How can an antibody hold on to a helical surface where arginines crowd around a few nonpolar side chains? Each arginine offers both a charged tip and a greasy stem, so a residue facing it could pair with the charge, lie along the stem or form a hydrogen bond. The target that poses this problem is a LysR family transcriptional regulator from Pseudomonadota, possibly just one domain of it.

Target sequence: MTLTELRYIVAVAQERHFGRAARRCFVSQPTLSIAIKKLEEELAVSLFDRSSNDIITTEAGERIVAQARKVLKEAELIRHLANEEQNELEGAFKLGLILRLRHTCCRN

Starting antibody Fv: VH: QVQLVQSGAEVKKPGASVKVSCKASGYDPDIPDIHWVRQAPGQRPEWMGWIDLILFEDKYSQKFQDRVNLTRDTSASTVFMELINLRFEDTAIYYCIRAKDDFPWGQGTLVTVSS VL: EIVLTQSPLSLPVTLGQPASISCRSSQDLVDDDGDVYLNWFQQRPGQSPRRLIYKASNRDSGVPDRFSGSGSGTDFTLRISRVEAEDIGVYYCMQDLQYLLTFGQGTRLEIK

Predicted starting complex, target first:
């Protein structure tokens, strides 16, 4: 189970259309369909009902997609925390470098 | 109906950075993707990148990928475009676009790069 | 990258006369369901672009019926049946088949 697979099922639930979901995820429709089918086999559940013109998320699929959204949000939080550390370090580093350059320039 | 409101015009020196905000109103802030384009004087709009507010993905044009960062504040229904190491040719109007429904554009943010 | 080529780039017209703008795509803009991902935008001087036509032929809400779009595959046309003074501006075709949006060069519509 991968974050990519979780993005795919969230996209299909939102778009209710495999082709639109595939475009939104920047992959081919067959690639997206195969990955979702493998995830359904791994989880031993059907996430989507394909019997009508519109794709319908199953009852189990609704709960799993809701959890997938939470996982994606927590993964994004990890990226934000890493970015906050880098931005704070860059600011302090820049100020420190400016002060060091002033001292170096005066002595050279 | 969705409205996109951008931050005001900015004047910058070469080598500086600019951060343009785009606030969406009238919809659930977790729903759409936002594109960023710019339009230099007399030129066609040029795509810079895209950020997805639900899938938490972003994509960048190869031309801008080393200088553009797209971020979001989901609590405020706001996305940001930051362009670093500004050059004279970065003088343009920057737009955010919601590629859904009636395809609304923000009002545009003029960024002028001059010495 | 999908390239869009517009013709003409400059279009002087007399008020009340028809106008026609062509857009050619470097690749087919139709998806597996038969939807066509070609849009037409109008940009009046000093304003943001406004969408007129989506999916090659559908008018957006509030767009006058003198505007129409046609075409399929790689060749598309925007028509204005009778040009009015408020139609002055630049017209762009745009594709959104891929989320990497690309625009035509623009056609500047001017009154003679």
């Amino acid at each position: 189970m991968t974050l990519t697979e979780l993005r795919y099922i969230v996209a299909v639930a939102q778009e209710r259309h495999f082709g639109r979901a595939a475009r939104r995820c920047f992959v081919s429709q067959p690639t997206l369909s195969i990955a979702i089918k493998k995830l359904e086999e791994e989880l031993a559940v059907s996430l989507f009902d394909r019997s009508s013109n519109d794709i319908i998320t199953t009852e189990a699929g609704e709960r799993i997609v809701a959890q997938a959204r939470k996982v994606l949000k927590e993964a994004e939080l990890i990226r934000h925390l890493a970015n906050e550390e880098q931005n704070e370090l860059e600011g302090a580093f820049k100020l420190g470098l400016i002060l060091r350059l002033r001292h170096t320039c005066c002595r050279n | 109906q969705v409205q996109l409101v951008q931050s005001g015009a900015e004047v910058k020196k070469p080598g500086a950075s600019v951060k343009v905000s785009c606030k969406a109103s009238g919809y659930d802030p977790d729903i759409p993707d936002i594109h960023w384009v710019r339009q230099a004087p007399g030129q066609r709009p040029e795509w810079m990148g895209w950020i997805d507010l639900i899938l938490f993905e972003d994509k960048y044009s190869q031309k801008f990928q080393d200088r553009v960062n797209l971020t979001r504040d989901t609590s405020a229904s706001t996305v940001f475009m930051e362009l670093i190491n500004l050059r004279f040719e970065d003088t343009a109007i920057y737009y955010c676009i919601r590629a859904k429904d009636d395809f609304p554009w923000g009002q545009g943010t003029l960024v002028t790069v001059s010495s | 990258e999908i390239v869009l080529t517009q013709s003409p780039l400059s279009l002087p017209v007399t008020l009340g006369q028809p106008a026609s703008i062509s857009c050619r795509s470097s690749q087919d803009l139709v998806d597996d369901d038969g939807d066509v991902y070609l849009n037409w935008f109008q940009q009046r001087p000093g304003q943001s672009p406004r969408r007129l036509i989506y999916k090659a032929s559908n008018r957006d809400s509030g767009v006058p019926d003198r505007f129409s779009g046609s075409g399929s595959g790689t060749d598309f046309t925007l028509r204005i049946s009778r040009v009015e003074a408020e139609d002055i501006g630049v017209y762009y075709c745009m594709q959104d088949l891929q989320y990497l949006l690309t625009f035509g060069q623009g056609t500047r519509l001017e009154i003679k």

Binder residues are marked VH or VL and numbered sequentially along each chain, not by an antibody convention. Every structure here, and every verdict on whether binding rises, falls or holds, comes from computation rather than measurement. Each step makes one swap in the baseline, the best design up to that point.

What happens when VL Tyr99, in CDR-L3, is changed to Asp?

Result: The variant is far less likely to bind, by the model, and the swap is dropped. The tyrosine rests against target Arg24 and Phe26, whereas the aspartate variant cannot be placed reliably on the target at all. A carboxylate might seem a natural partner for arginine, but a short, charged side chain probably cannot replace the nonpolar surface that the ring offers.

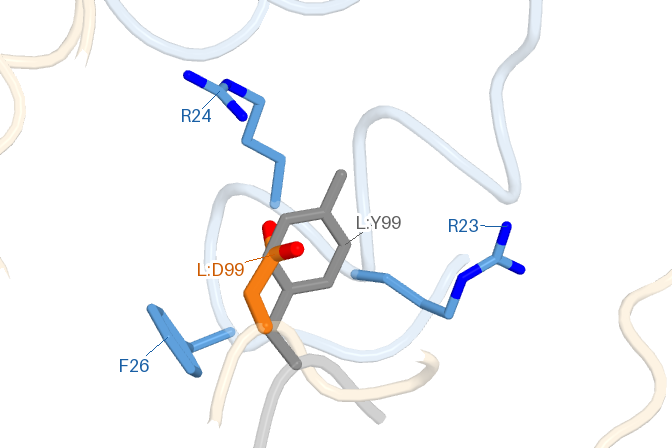
VL Tyr99 to Asp near target Arg23, Arg24 and Phe26, with the old side chain in gray, the new one in orange and the target's residues in blue. These views use one predicted model apiece and draw its polar contacts as dashes; a bond that most other predictions lack is treated as absent in the text.

How does the design respond to swapping VL Tyr37 to Met in CDR-L1?

Result: Predicted binding is about the same, so Tyr stays. Tyrosine lies against target Arg23 and hydrogen-bonds to it, while methionine only grazes it, and the salt bridge from VL Asp31 to that arginine also goes. New contacts may compensate: VH Trp50 meets target Arg24, VL Asp33 pairs with target Arg20, and the VL Leu97 backbone hydrogen-bonds to target Arg23.

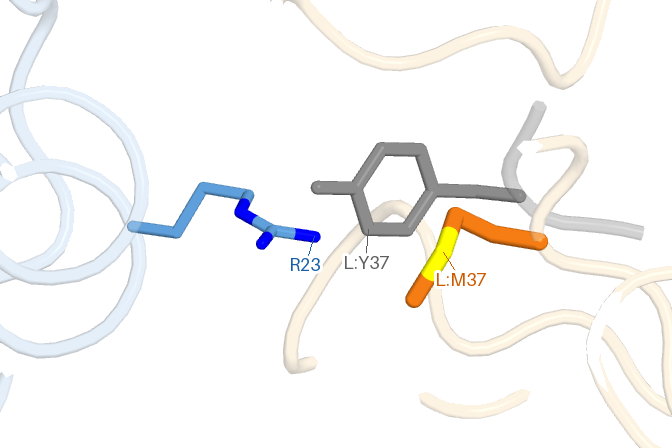
VL Tyr37 to Met, shown with target Arg23.

In CDR-H2, what comes of changing VH Leu55 to Lys?

Result: This swap is predicted to impair binding severely and is discarded. Leucine nestles among target Arg7, Val10, Ala11 and Arg24, with its backbone hydrogen-bonded to Arg7. With lysine, the model finds no convincing arrangement of the complex. The likely reason is that a positive charge is unwelcome in a nonpolar hollow flanked by arginines.

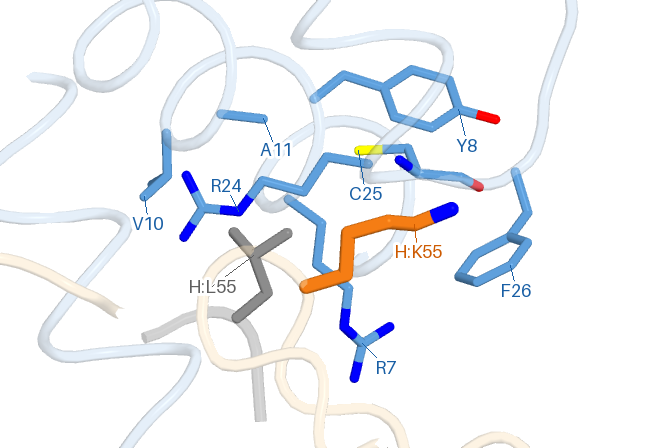
VH Leu55 to Lys, with the variant laid onto the earlier design's pose, among target Arg7, Val10, Ala11, Arg24 and their neighbors.

And VH Leu53 to Phe, in the same loop?

Result: The ranking hardly moves, and Leu is retained. Neither side chain makes lasting contact with the target, so the larger ring apparently has nothing to gain there.

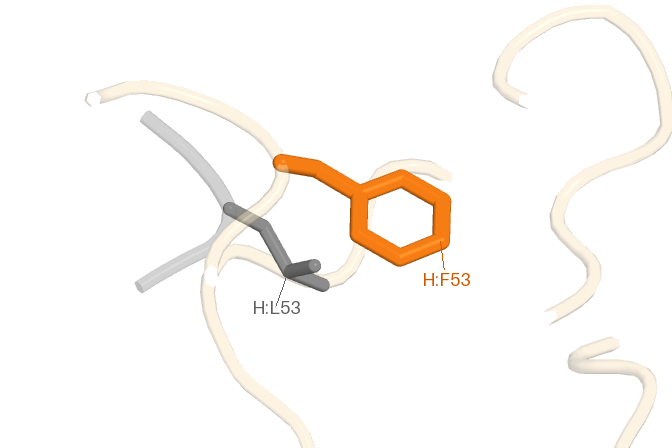
VH Leu53 to Phe, with no target residue close enough to be drawn.

What does VL Tyr37 to Phe do?

Result: It is computed to be roughly neutral and is not kept. Removing the hydroxyl removes the hydrogen bond to target Arg23, but the ring still leans on that residue, and VL Asp33 comes to rest against target His17. Together with the methionine variant, this suggests that the hydrogen bond is dispensable.

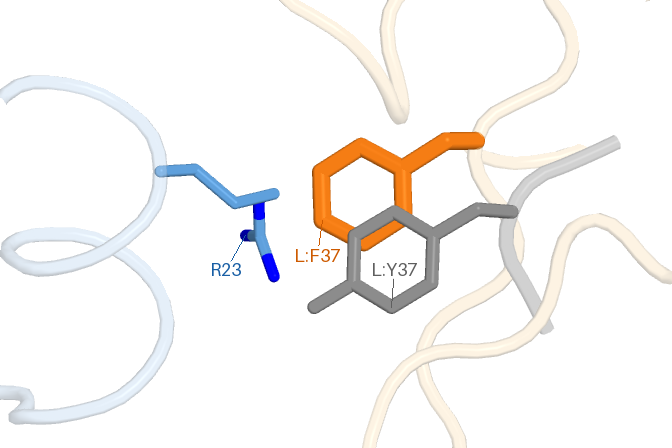
VL Tyr37 to Phe beside target Arg23.

Where does VH Glu57 to Leu, in CDR-H2, leave the design?

Result: The swap is expected to enhance affinity greatly, and it enters the baseline. Glutamate lies along target Arg7 and forms a salt bridge with it. Leucine gives up the bridge, stays against Arg7 and also reaches target Cys25. Elsewhere, VL Asp33 settles against target His17 and the VL Leu97 backbone hydrogen-bonds to target Arg23. Covering the arginine stem and the cysteine with a nonpolar group seems to be worth more than the ion pair, perhaps because a carboxylate is costly to strip of water.

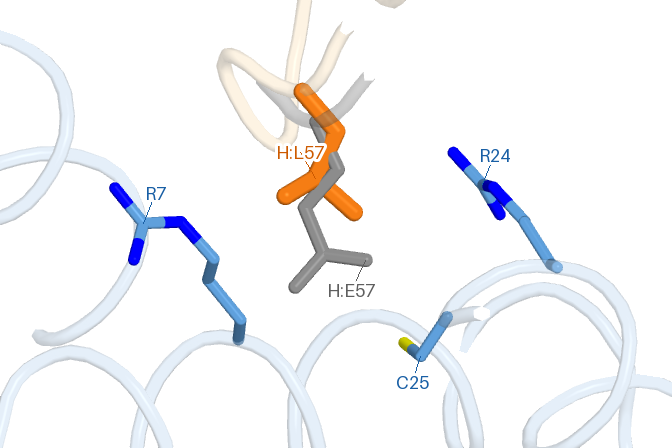
VH Glu57 to Leu with target Arg7, Arg24 and Cys25.

What follows from VL Asp33 to Gln in CDR-L1?

Result: The model sees no real difference, and Asp remains. Glutamine touches and hydrogen-bonds to target His17 as aspartate does, but being neutral it loses the salt bridge that aspartate makes with target Arg20 in this baseline. That bridge appears to contribute little.

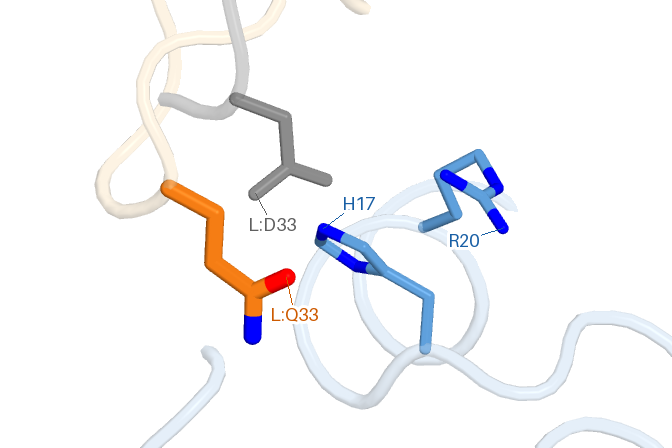
VL Asp33 to Gln near target His17 and Arg20.

How does VL Tyr99 to Ile fare?

Result: It ranks higher and is carried forward. Tyrosine here spreads across target Arg23, Arg24 and Phe26, while isoleucine touches only Phe26. Meanwhile VH Asp33 gains a salt bridge to target Arg24, and VH Trp50 moves against the same arginine. A compact nonpolar side chain may preserve the Phe26 contact, as aspartate presumably cannot, while leaving room for VH to engage Arg24.

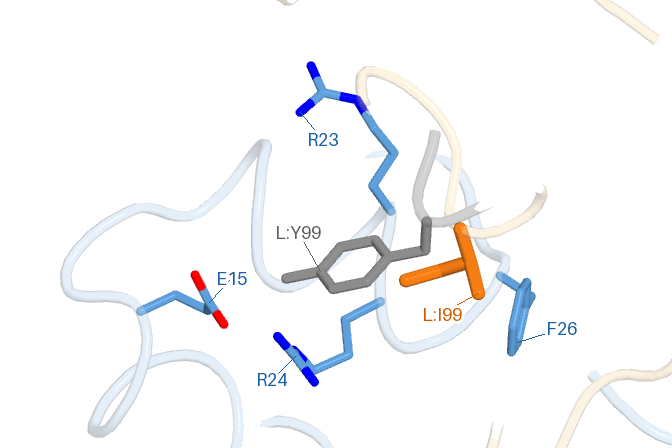
VL Tyr99 to Ile with target Glu15, Arg23, Arg24 and Phe26.

What is the effect of VH Leu57 to Lys?

Result: Affinity is expected to fall sharply, so the baseline keeps Leu. Lysine still lies against target Arg7, but trades the contact with target Cys25 for one with Phe26. It also brings a positive charge up to an arginine, which is probably repulsive. Since leucine outranks both glutamate and lysine, this position seems to prefer a nonpolar group to either charge.

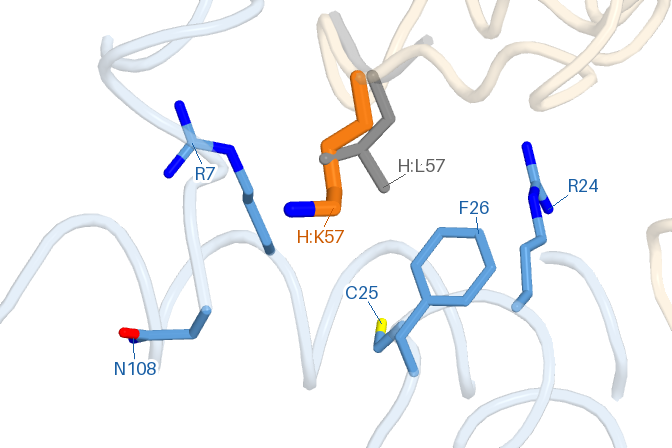
VH Leu57 to Lys amid target Arg7, Arg24, Cys25, Phe26 and Asn108.

What about VL Asp33 to Asn?

Result: Binding is predicted to hold steady, and the swap is not adopted. Both residues sit against target His17 and hydrogen-bond to it. As with glutamine, a neutral amide seems to serve as well as the acid.

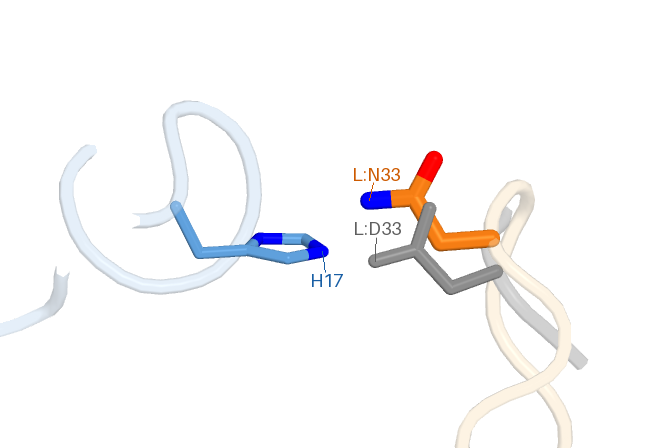
VL Asp33 to Asn next to target His17.

How does the model judge VH Phe56 to Trp in CDR-H2?

Result: The swap is computed to be unfavorable, and Phe stays. Both rings lie on target Leu72, Lys73 and Glu76, so the contacts do not account for the difference. The bulkier indole may simply fit this helix face less well.

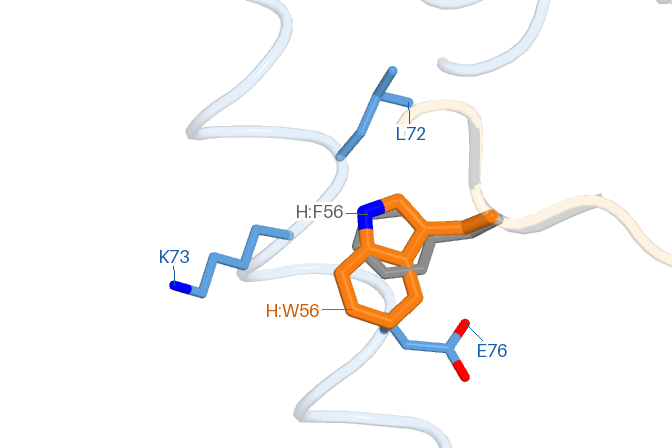
VH Phe56 to Trp against target Leu72, Lys73 and Glu76.

What happens with VL Asp35 to Arg in CDR-L1?

Result: This variant is more likely to bind, by the model, and becomes the baseline. Aspartate only brushes target Arg20, and the new arginine sits close to it, positive beside positive. A hydrogen bond to target His17 also shifts from VL Asp33 to VL Asp32. These contacts do not explain the gain, since like charges would ordinarily repel. One possibility is that the swap helps settle this very acidic loop.

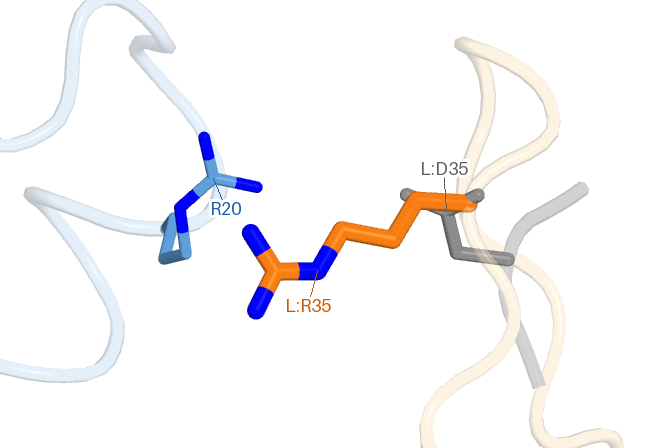
VL Asp35 to Arg alongside target Arg20.

In CDR-L3, what does VL Leu97 to Asp bring?

Result: It is expected to reduce affinity and is set aside. Leucine lies along target Arg23 and hydrogen-bonds to it through the backbone. Aspartate replaces these contacts with a salt bridge, but VL Asp31 loses its own bridge to that arginine. VL Tyr37 also leaves target Arg20, while VL Asp33 regains its hydrogen bond to target His17. The new acid seems merely to displace an existing partner, at the cost of nonpolar contact.

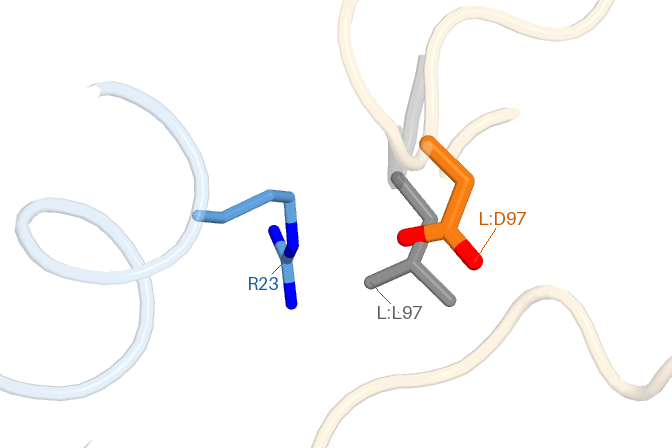
VL Leu97 to Asp facing target Arg23.

How much changes with VH Asp33 to Ala in CDR-H1?

Result: The two designs rank about level, and Asp is left in place. Alanine loses the salt bridge to target Arg24 and makes no stable contact of its own. VH Leu57 also parts from target Cys25, and the framework residues VH Asn69 and VH Ile84 from target Arg102 and Leu99, respectively. VH Asp52 pairs with Arg24 too, which may make this acid redundant. The result cautions against explaining the earlier gains by the VH Asp33 bridge or the Cys25 contact alone.

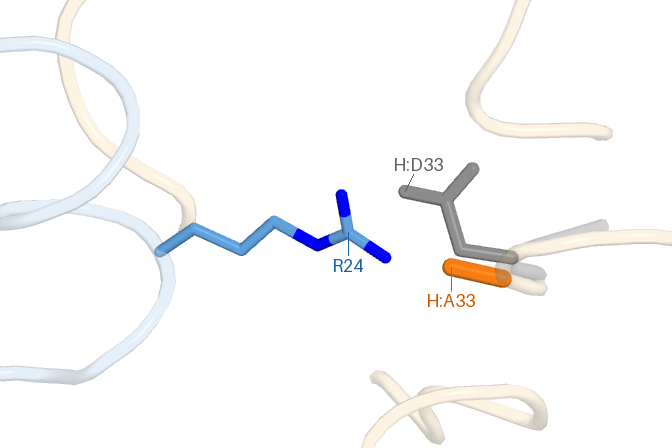
VH Asp33 to Ala, shown with target Arg24.

And VH Ile31 to Ser, also in CDR-H1?

Result: Computed binding is essentially unchanged, so Ile stays. Neither residue touches the target consistently, which probably explains why a small polar side chain can stand in for a nonpolar one.

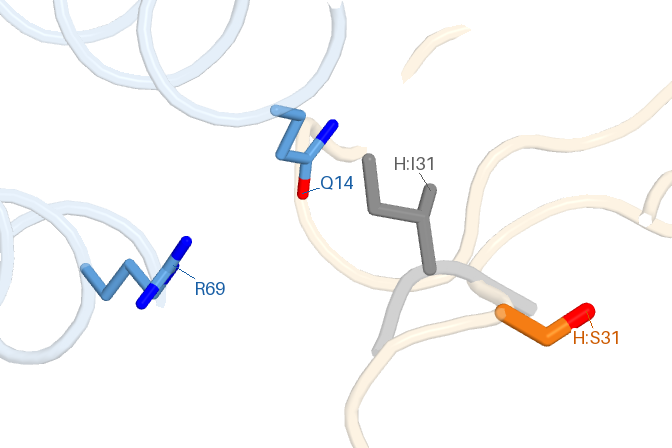
VH Ile31 to Ser with target Gln14 and Arg69.

In the present baseline, what does VL Ile99 to Tyr do?

Result: The reversal is predicted to impair binding, and Ile is retained. Isoleucine now contacts target Arg24 and Phe26, whereas tyrosine lies on Arg23 and Arg24 and misses Phe26. Contacts of VH Ile84 with target Leu99 and of VL Tyr37 with target Arg20 also disappear, though VL Asp33 hydrogen-bonds to target His17 again. Isoleucine thus outranks tyrosine in both backgrounds, which suggests that its compact shape fits better.

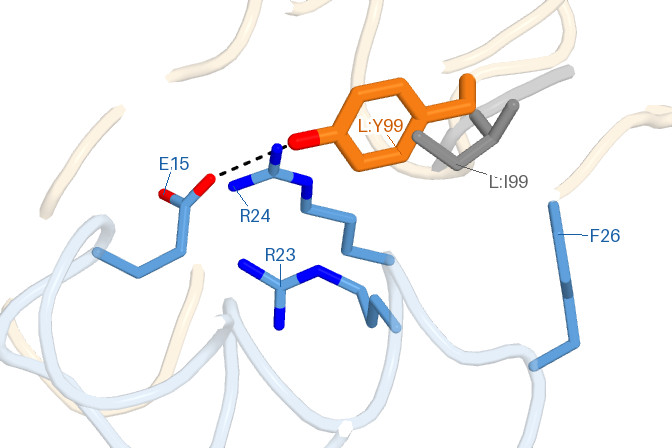
VL Ile99 to Tyr near target Glu15, Arg23, Arg24 and Phe26.

What comes of VL Asp31 to Glu in CDR-L1?

Result: Expected affinity stays much the same, and the baseline is unaltered. Glutamate preserves the salt bridge to target Arg23, and its longer chain also touches target His17. Either acid appears able to reach the arginine.

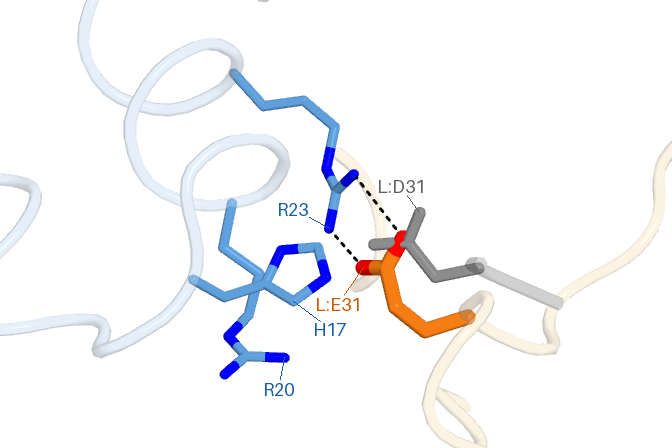
VL Asp31 to Glu with target His17, Arg20 and Arg23.

The best design overall combines VH Glu57 to Leu, VL Tyr99 to Ile and VL Asp35 to Arg. It ranks far higher than the start, and its interface is predicted with confidence.

Final sequence: VH: QVQLVQSGAEVKKPGASVKVSCKASGYDPDIPDIHWVRQAPGQRPEWMGWIDLILFLDKYSQKFQDRVNLTRDTSASTVFMELINLRFEDTAIYYCIRAKDDFPWGQGTLVTVSS VL: EIVLTQSPLSLPVTLGQPASISCRSSQDLVDDDGRVYLNWFQQRPGQSPRRLIYKASNRDSGVPDRFSGSGSGTDFTLRISRVEAEDIGVYYCMQDLQILLTFGQGTRLEIK

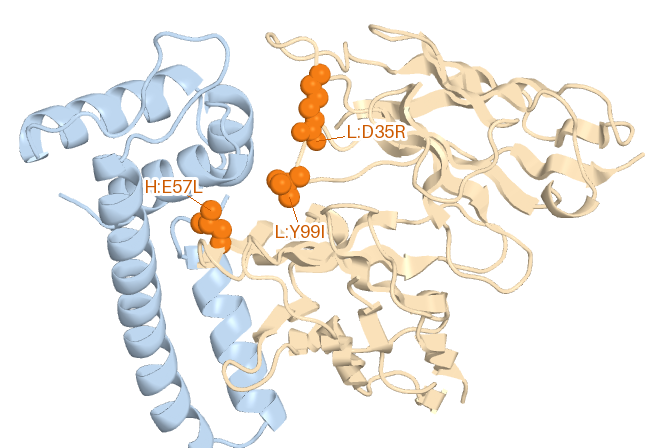
The whole final complex, with the target in pale blue, the binder in pale orange and the side chains that differ from the start as orange spheres.

What, then, does this target want from a binder? The predictions favor a nonpolar core that covers arginine stems and their neighbors. CDR-H2 supplies most of it, with leucine at VH 55 among target Arg7, Val10, Ala11 and Arg24, leucine at VH 57 against Arg7 and Cys25, and phenylalanine at VH 56 on the helix bearing Leu72. CDR-L3 adds isoleucine at VL 99 by target Arg24 and Phe26, and leucine at VL 97 along Arg23. VH Trp50, VH Asp52 and the VH framework contacts with target Leu95, Leu99, Arg102 and His103 are also part of the modelled interface, but no swap tests them.

The polar contacts tested look more forgiving. VL 31 accepts either acid, VL 33 an acid or an amide, and VL 37 and VH 33 can each give up a polar bond at little predicted cost. Arginine is favored over aspartate at VL 35, for unclear reasons. The predictions argue against lysine at VH 55 or 57, against the larger rings of tryptophan at VH 56 and tyrosine at VL 99, and against acids at VH 57, VL 97 or VL 99, even with a target arginine close by.